Student: The target is a type II toxin-antitoxin system HicA family toxin from Sphingobacterium.

Target sequence: MISFTQYNLDKIESLFNDLGYKVRYEKGNFKTGACVIQNSKVIVVNRFSNLEIKILSLIQLLKDFDLEKGQLDEKQHIFFKSLIKITV

Starting minibinder: MKKEEEEEEKELKELEKLFRKLEKELDKRAEKVKEKGGSDKAYAKVLIAMVQAKYLLKQLKKEYRKKKKSGKEVLKEFEKKRKKLIKKVQ

The predicted pose of the binder on its target:
């Protein structure tokens, strides 16, 4: 289980950055959660979601990622594996 | 029964085709905004339009599968909303 802190959100953002994605928090008339825009390599998160929703939404997106060998260093790989095991 | 299932698959494929055209159009706009040094606000508008397009597709598929809307209604609504999304990012 992960704590819903800004520190852990920052770590998850760093993980997406290492995967080649920028995380953006946008104001918009769209449902809560997070969305991948593949061609722009951007993750869009609803800015008005609370910290728990932001973190859980991003963890849900990670479950759909297929990692290439060597894409993440050892610490990030361990972190990734710990996140995708969390039930959302 | 069999003809109805074929019609549903055809209509869903058409909806996805229209979405892919919109997606390509929005991708080109996003690239152009970044390439020409456009404002971050302009870029964000395009990203938001992409998110809205994805949610629109998801919602229309759900309504179609639940028989709340016909294929013609879904395709018409998608086209109407597509025009609004493109207008917002001009």
């Amino acid at each position: 289980m992960i704590s819903f802190t800004q520190y852990n959100l920052d770590k998850i953002e760093s993980l997406f950055n290492d995967l080649g994605y920028k995380v953006r928090y946008e104001k918009g008339n769209f449902k809560t959660g997070a969305c991948v825009i593949q061609n722009s390599k951007v993750i869009v998160v609803n800015r008005f979601s609370n910290l728990e929703i932001k973190i859980l939404s991003l963890i849900q997106l990670l479950k759909d990622f297929d990692l290439e060998k060597g894409q993440l260093d050892e610490k990030q790989h361990i972190f990734f594996k710990s996140l995708i095991k969390i039930t959302v | 029964m069999k003809k109805e299932e074929e019609e549903e698959e055809k209509e869903l494929k058409e909806l996805e085709k229209l979405f892919r055209k919109l997606e390509k159009e929005l991708d080109k706009r996003a690239e152009k905004v970044k390439e020409k040094g456009g404002s971050d606000k302009a870029y964000a508008k395009v990203l938001i339009a992409m998110v809205q397009a994805k949610y629109l597709l998801k919602q229309l598929k759900k309504e179609y599968r639940k028989k709340k809307k016909s294929g013609k209604e879904v395709l018409k609504e998608f086209e109407k909303k597509r025009k609004k999304l493109i207008k917002k990012v001009q």

Tutor: All structures and binding changes here are a model's predictions, not measurements.

Student: What do p.Ala30Gly, p.Asp40Gly and p.Val51Lys do to the binder?

Tutor: Predicted affinity falls sharply, and no reliable pose emerges. Binder Asp40 originally forms a salt bridge with target Arg24, while binder Val51 sits against target Phe30, Cys35 and Val44. Losing the bridge and pushing a charge into that hydrophobic patch may both hurt.

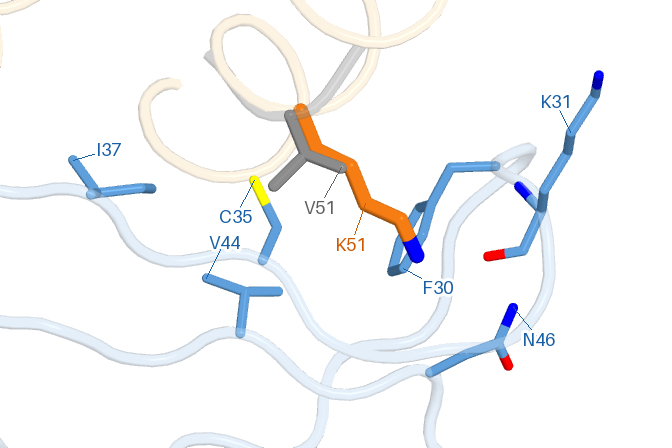
Substitution p.Val51Lys on the earlier pose, with the old side chain gray, the new one orange and target residues including Phe30, Cys35 and Val44 blue. These views use one predicted model apiece and draw its polar contacts as dashes; some don't hold up in repeat predictions, and the text doesn't count them.

Student: And p.Asp40Asn, p.Leu47Glu and p.Val51Ile?

Tutor: This mutant is far less likely to bind, by the model, which cannot place it confidently. Binder Leu47, on helix 2, normally lies against target Arg24 and Ile37. Glutamate probably suits that isoleucine poorly, and asparagine removes the salt bridge's negative charge.

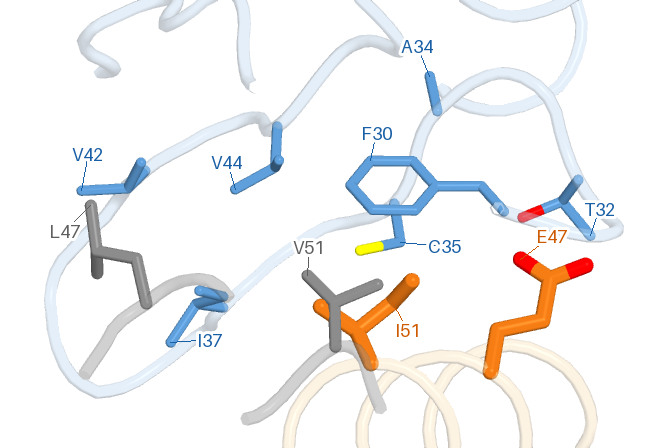
Substitutions p.Val51Ile and p.Leu47Glu, with target Phe30, Cys35 and Ile37.

Student: What about p.Ala44Val, p.Tyr55Asn and p.Lys88Glu?

Tutor: They are predicted to strengthen binding, and this becomes the working design. On helix 2, the new valine rests on target Glu26, which alanine only grazes. Asparagine trades tyrosine's packing against target Phe30 and Lys31 for a hydrogen bond to that lysine's backbone. Binder position 88, on helix 3, has no lasting contact either way. The pose also shifts, moving binder Asp27's hydrogen bond from target Asn39 to the backbone of target Gln38, so no single substitution can take the credit.

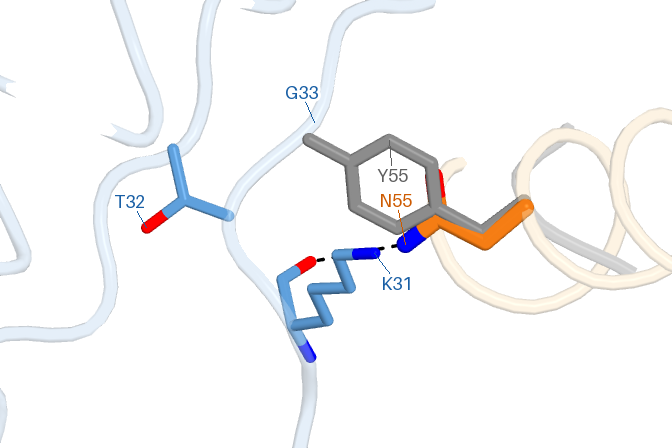
Substitution p.Tyr55Asn, with the old binder laid onto the new pose beside target Lys31, Thr32 and Gly33.

Student: How do p.Glu23Tyr, p.Leu47Tyr and p.Ile48Met fare?

Tutor: The mutant is far inferior by the score and has no dependable pose. In the working design, binder Leu47 fits among target Arg24, Ile37 and Val42, and binder Ile48 meets target Phe30. Tyrosine may be too bulky for the leucine's place.

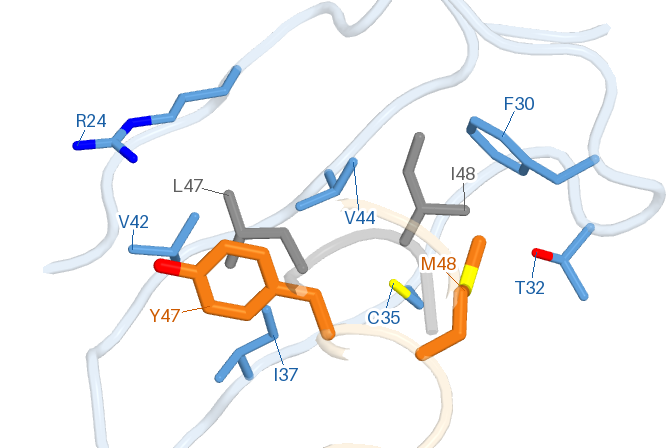
Substitutions p.Leu47Tyr and p.Ile48Met, with target Arg24, Phe30 and Ile37.

Student: What follows from p.Ala30Gly, p.Met50Leu and p.Gln52Glu?

Tutor: Predicted affinity falls steeply. The pose shifts, and glycine loses alanine's contacts with target Ile37 and Gln38. Leucine keeps methionine's contact with target Ile37 but not Cys35. Glutamate gives up the hydrogen bond to the backbone of target Asn29, perhaps because it lacks glutamine's donor group.

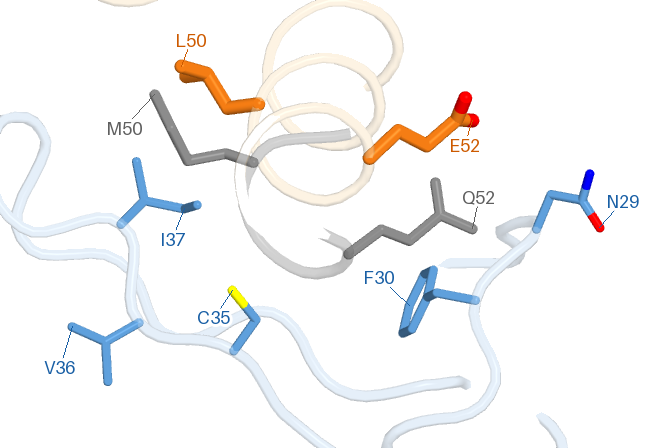
Substitutions p.Met50Leu and p.Gln52Glu, with target Asn29, Cys35 and Ile37.

Student: And p.Leu47His, p.Met50Gln and p.Asn55Leu?

Tutor: They are predicted to weaken binding greatly, leaving the placement uncertain. Two hydrophobic side chains that cover target Ile37 turn polar, and leucine's side chain cannot hydrogen bond to the backbone of target Lys31. The chemistry seems mismatched in both places.

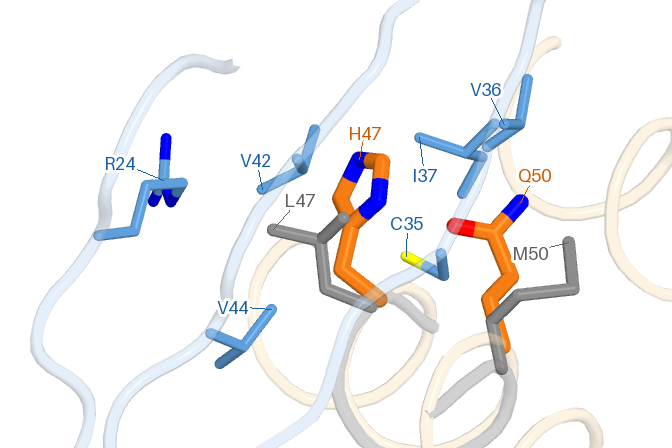
Substitutions p.Leu47His and p.Met50Gln on the earlier pose, with target Cys35, Ile37 and Val42.

Student: What happens with p.Ala30Leu, p.Tyr43Val and p.Lys54Leu?

Tutor: This mutant is less likely to bind, by the model. Binder Leu30 keeps alanine's partners, and binder Leu54 only skims the target. Valine loses tyrosine's contact with target Ile37, as binder Leu47 and Met50 lose theirs, so poorer coverage of that isoleucine is a plausible cause.

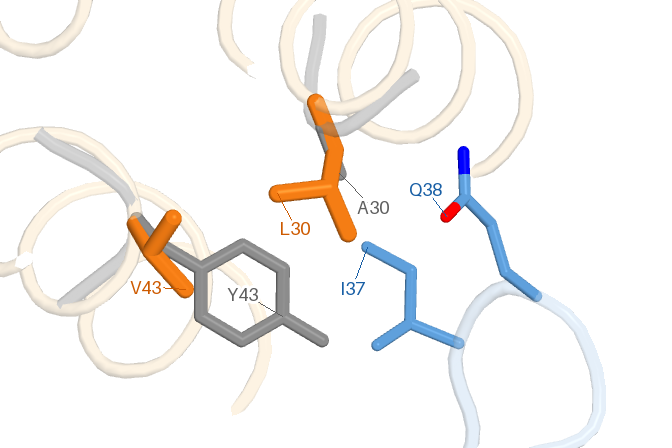
Substitutions p.Ala30Leu and p.Tyr43Val, with target Ile37 and Gln38.

Student: How about p.Glu31Arg, p.Leu47Lys and p.Ile48Asp?

Tutor: They are predicted to diminish binding severely, and no convincing complex forms. Charges replace the hydrophobic side chains facing target Phe30, Ile37 and Val42. Stripping water from a charged group is costly, and those residues probably offer little in return.

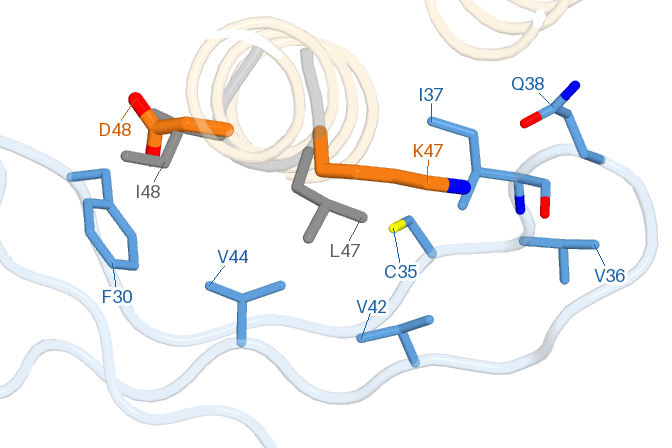
Substitutions p.Leu47Lys and p.Ile48Asp on the earlier pose, with target Phe30, Ile37 and Val42.

Student: What do p.Met50Gly, p.Lys54Met and p.Lys66Asp do?

Tutor: Predicted affinity rises, and all three pass into the working design. Glycine gives up methionine's packing against target Cys35 and Ile37, binder position 54 still only brushes target Ala34, and binder position 66 has no stable contact. Elsewhere, binder Val51 gains target Ala34, and binder Leu26 takes over from Ala30 against target Ile37. Removing bulk may let the helices settle differently, though the substitutions' effects cannot be separated.

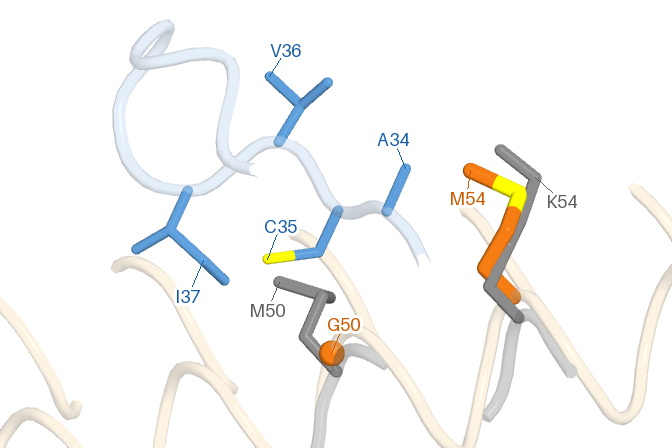
Substitutions p.Met50Gly and p.Lys54Met, with target Ala34, Cys35 and Ile37.

Student: And p.Leu47Phe, p.Ile48Trp and p.Val51Gln?

Tutor: By the model, this mutant is much less likely to bind, and its pose is unresolved. Binder Val51 nestles against target Gly33, Ala34, Cys35 and Val44 in the working design. Glutamine is longer and polar, and two new aromatic side chains could add crowding.

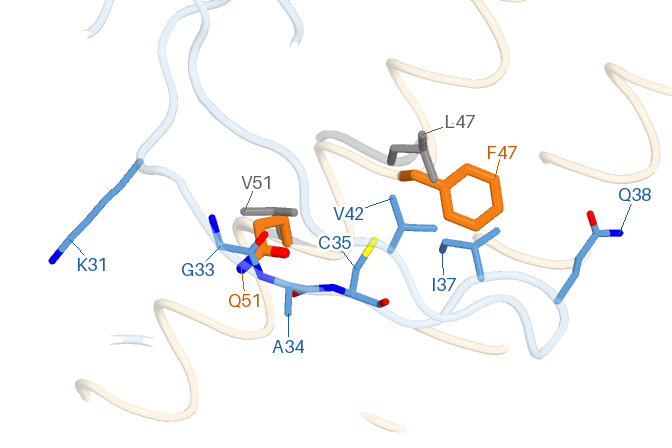
Substitutions p.Val51Gln and p.Leu47Phe on the earlier pose, with target Ala34, Cys35 and Ile37.

Student: What about p.Glu23Asp, p.Ala30Leu and p.Glu31Gln, on helix 1?

Tutor: The result is far inferior by the score. Binder positions 23 and 31 remain marginal contacts. The new leucine reaches target Ile37 as well as Gln38, but binder Leu47 loses that isoleucine. One leucine may displace the other, although the contacts hardly explain so large a drop.

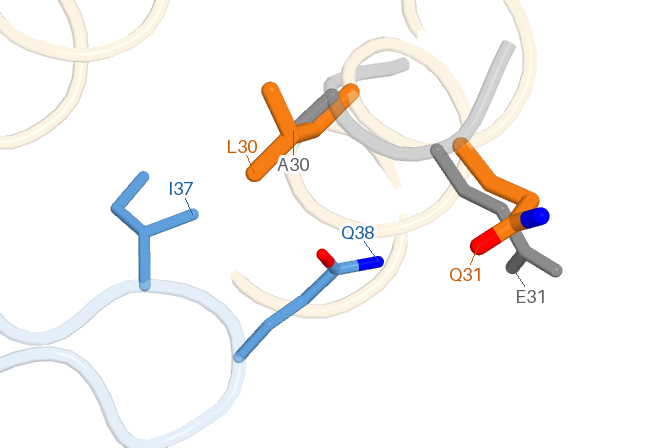
Substitutions p.Ala30Leu and p.Glu31Gln, with target Ile37 and Gln38.

Student: How do p.Leu47Asp, p.Gln52Leu and p.Met54His fare?

Tutor: They are predicted to weaken binding drastically, with no trustworthy pose to inspect. Short, charged aspartate seems a poor replacement for leucine against target Ile37 and Val42. Changing binder Gln52, which leans on target Phe30, may also contribute.

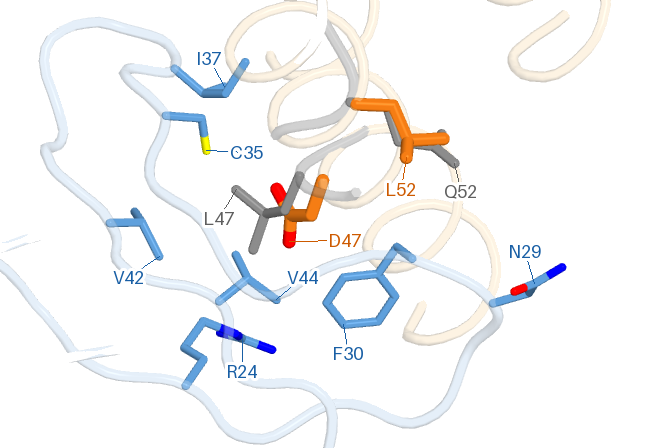
Substitutions p.Leu47Asp and p.Gln52Leu on the earlier pose, with target Phe30, Ile37 and Val42.

Student: And p.Val46Pro, p.Leu47Ile and p.Asn55Gly?

Tutor: Predicted affinity falls a long way. Proline scarcely reaches target Ile37, where valine packs; isoleucine misses target Val42; and glycine loses the hydrogen bond to target Lys31. Binder Asp40's salt bridge goes too. Proline and glycine may also destabilize helix 2.

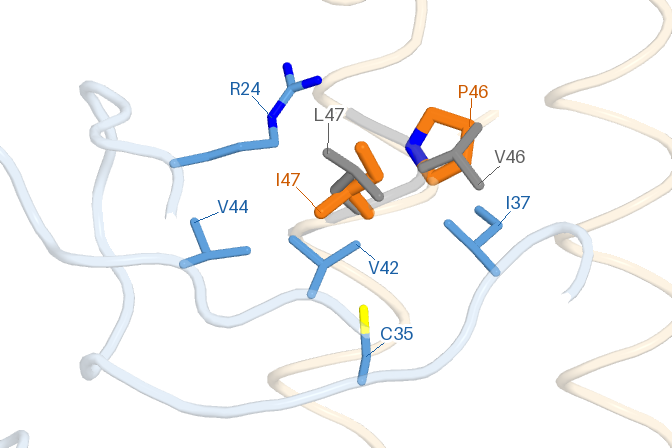
Substitutions p.Leu47Ile and p.Val46Pro, with target Arg24, Ile37 and Val42.

Student: What comes of p.Ala30Asp, p.Glu31Leu and p.Lys34Gln?

Tutor: Predicted affinity is essentially unchanged, so the working design stays. Binder Lys34's hydrogen bond to target Gln38 disappears, but the new aspartate supplies one, and the new leucine packs against the same residue. Gains and losses appear to cancel.

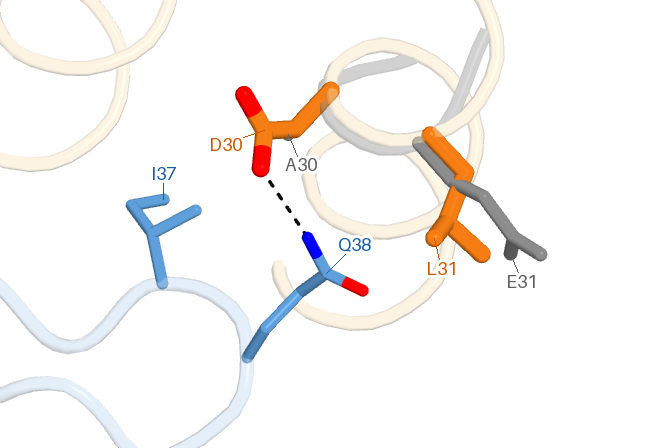
Substitutions p.Ala30Asp and p.Glu31Leu, with target Ile37 and Gln38.

Student: How about p.Tyr43Trp, p.Leu47Val and p.Ile48Leu?

Tutor: This mutant is inferior by the score. Tryptophan finds no steady partner, and the shorter valine keeps target Val42 but loses Arg24 and Ile37. Binder Leu48 retains target Phe30 and adds target Val44, apparently too little to compensate.

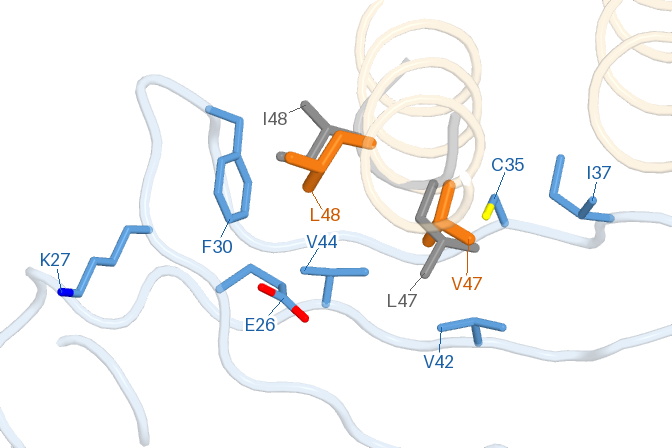
Substitutions p.Leu47Val and p.Ile48Leu, with target Phe30, Val42 and Val44.

Student: What happens with p.Glu23Thr, p.Val46Gln and p.Met54Phe?

Tutor: They are predicted to diminish binding greatly. Phenylalanine gains packing against target Ala34, but binder positions 46 and 26 both stop packing against target Ile37. Losing hydrophobic cover there probably outweighs the gain.

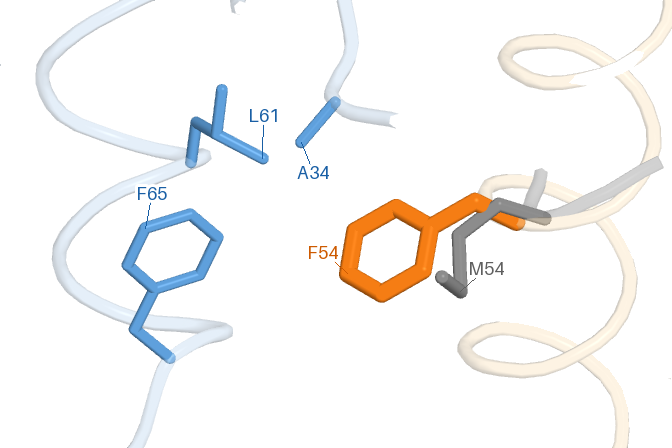
Substitution p.Met54Phe, with target Ala34, Leu61 and Phe65.

Student: And p.Leu47Phe, p.Val51Pro and p.Asn55Asp?

Tutor: The model rates this mutant far less likely to bind and gives it no settled position. Proline may distort helix 2 where it meets target Ala34 and Cys35, and phenylalanine may crowd target Ile37. Unlike asparagine, aspartate has no side-chain donor to offer the backbone of target Lys31.

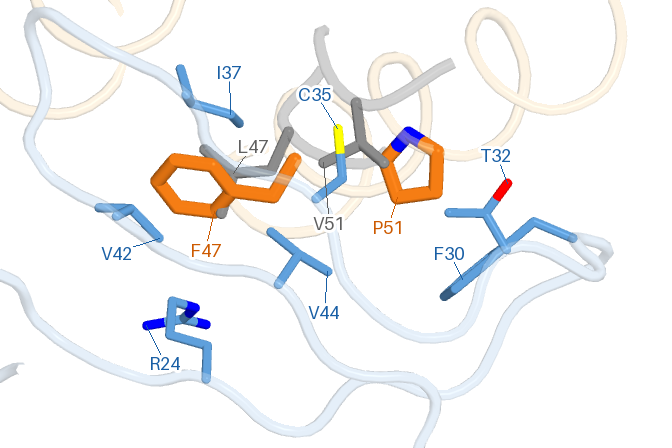
Substitutions p.Val51Pro and p.Leu47Phe, with target Cys35, Ile37 and Val44.

Student: What about p.Leu26Met, p.Asp27Asn and p.Leu47Ala?

Tutor: Predicted affinity falls. Asparagine preserves aspartate's hydrogen bond to the backbone of target Gln38. However, methionine loses target Ile37, and alanine makes only glancing contacts where leucine packs, so those two are the likelier causes.

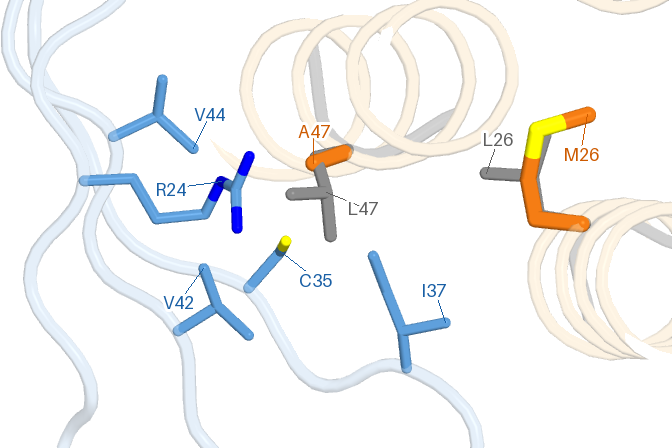
Substitutions p.Leu47Ala and p.Leu26Met, with target Arg24, Ile37 and Val42.

Student: Which design is best overall?

Tutor: The working design carrying p.Ala44Val, p.Met50Gly, p.Lys54Met, p.Tyr55Asn, p.Lys66Asp and p.Lys88Glu. It is far superior to the start by the score, and its interface is confidently predicted.

Final sequence: MKKEEEEEEKELKELEKLFRKLEKELDKRAEKVKEKGGSDKAYVKVLIAGVQAMNLLKQLKKEYRDKKKSGKEVLKEFEKKRKKLIKEVQ

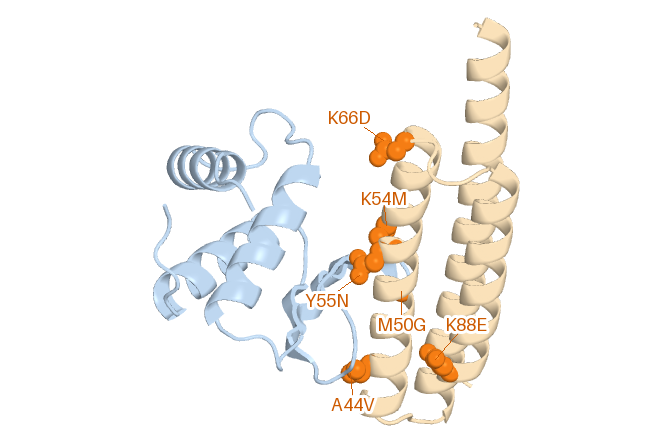
The whole final complex, with the target pale blue, the binder pale orange and side chains that differ from the start as orange spheres.

Student: So what does this target want from a binder?

Tutor: The predictions favor moderately sized aliphatic side chains against the target's strands. Binder Leu26, Val46 and Leu47 cover target Ile37, and binder Val51 fits against target Ala34, Cys35 and Val44. Alongside, binder Ile48 and Gln52 meet target Phe30 in a loop, and binder Val44 rests on target Glu26. Binder position 50 needs no bulk.

Around that core, they favor polar partners: binder Asn55 for the backbone of target Lys31, binder Asp27 and Lys34 for target Gln38, and salt bridges from binder Asp40 and Lys58 to target Arg24 and Asp64, respectively. Target Gln38 seems to accept alternative partners.

They disfavor charged or aromatic side chains at binder positions 47 and 48, shortening Leu47, replacing Val51, proline in helix 2, and, in most cases, uncovering target Ile37. Because every mutant combines substitutions, each of these preferences remains an inference.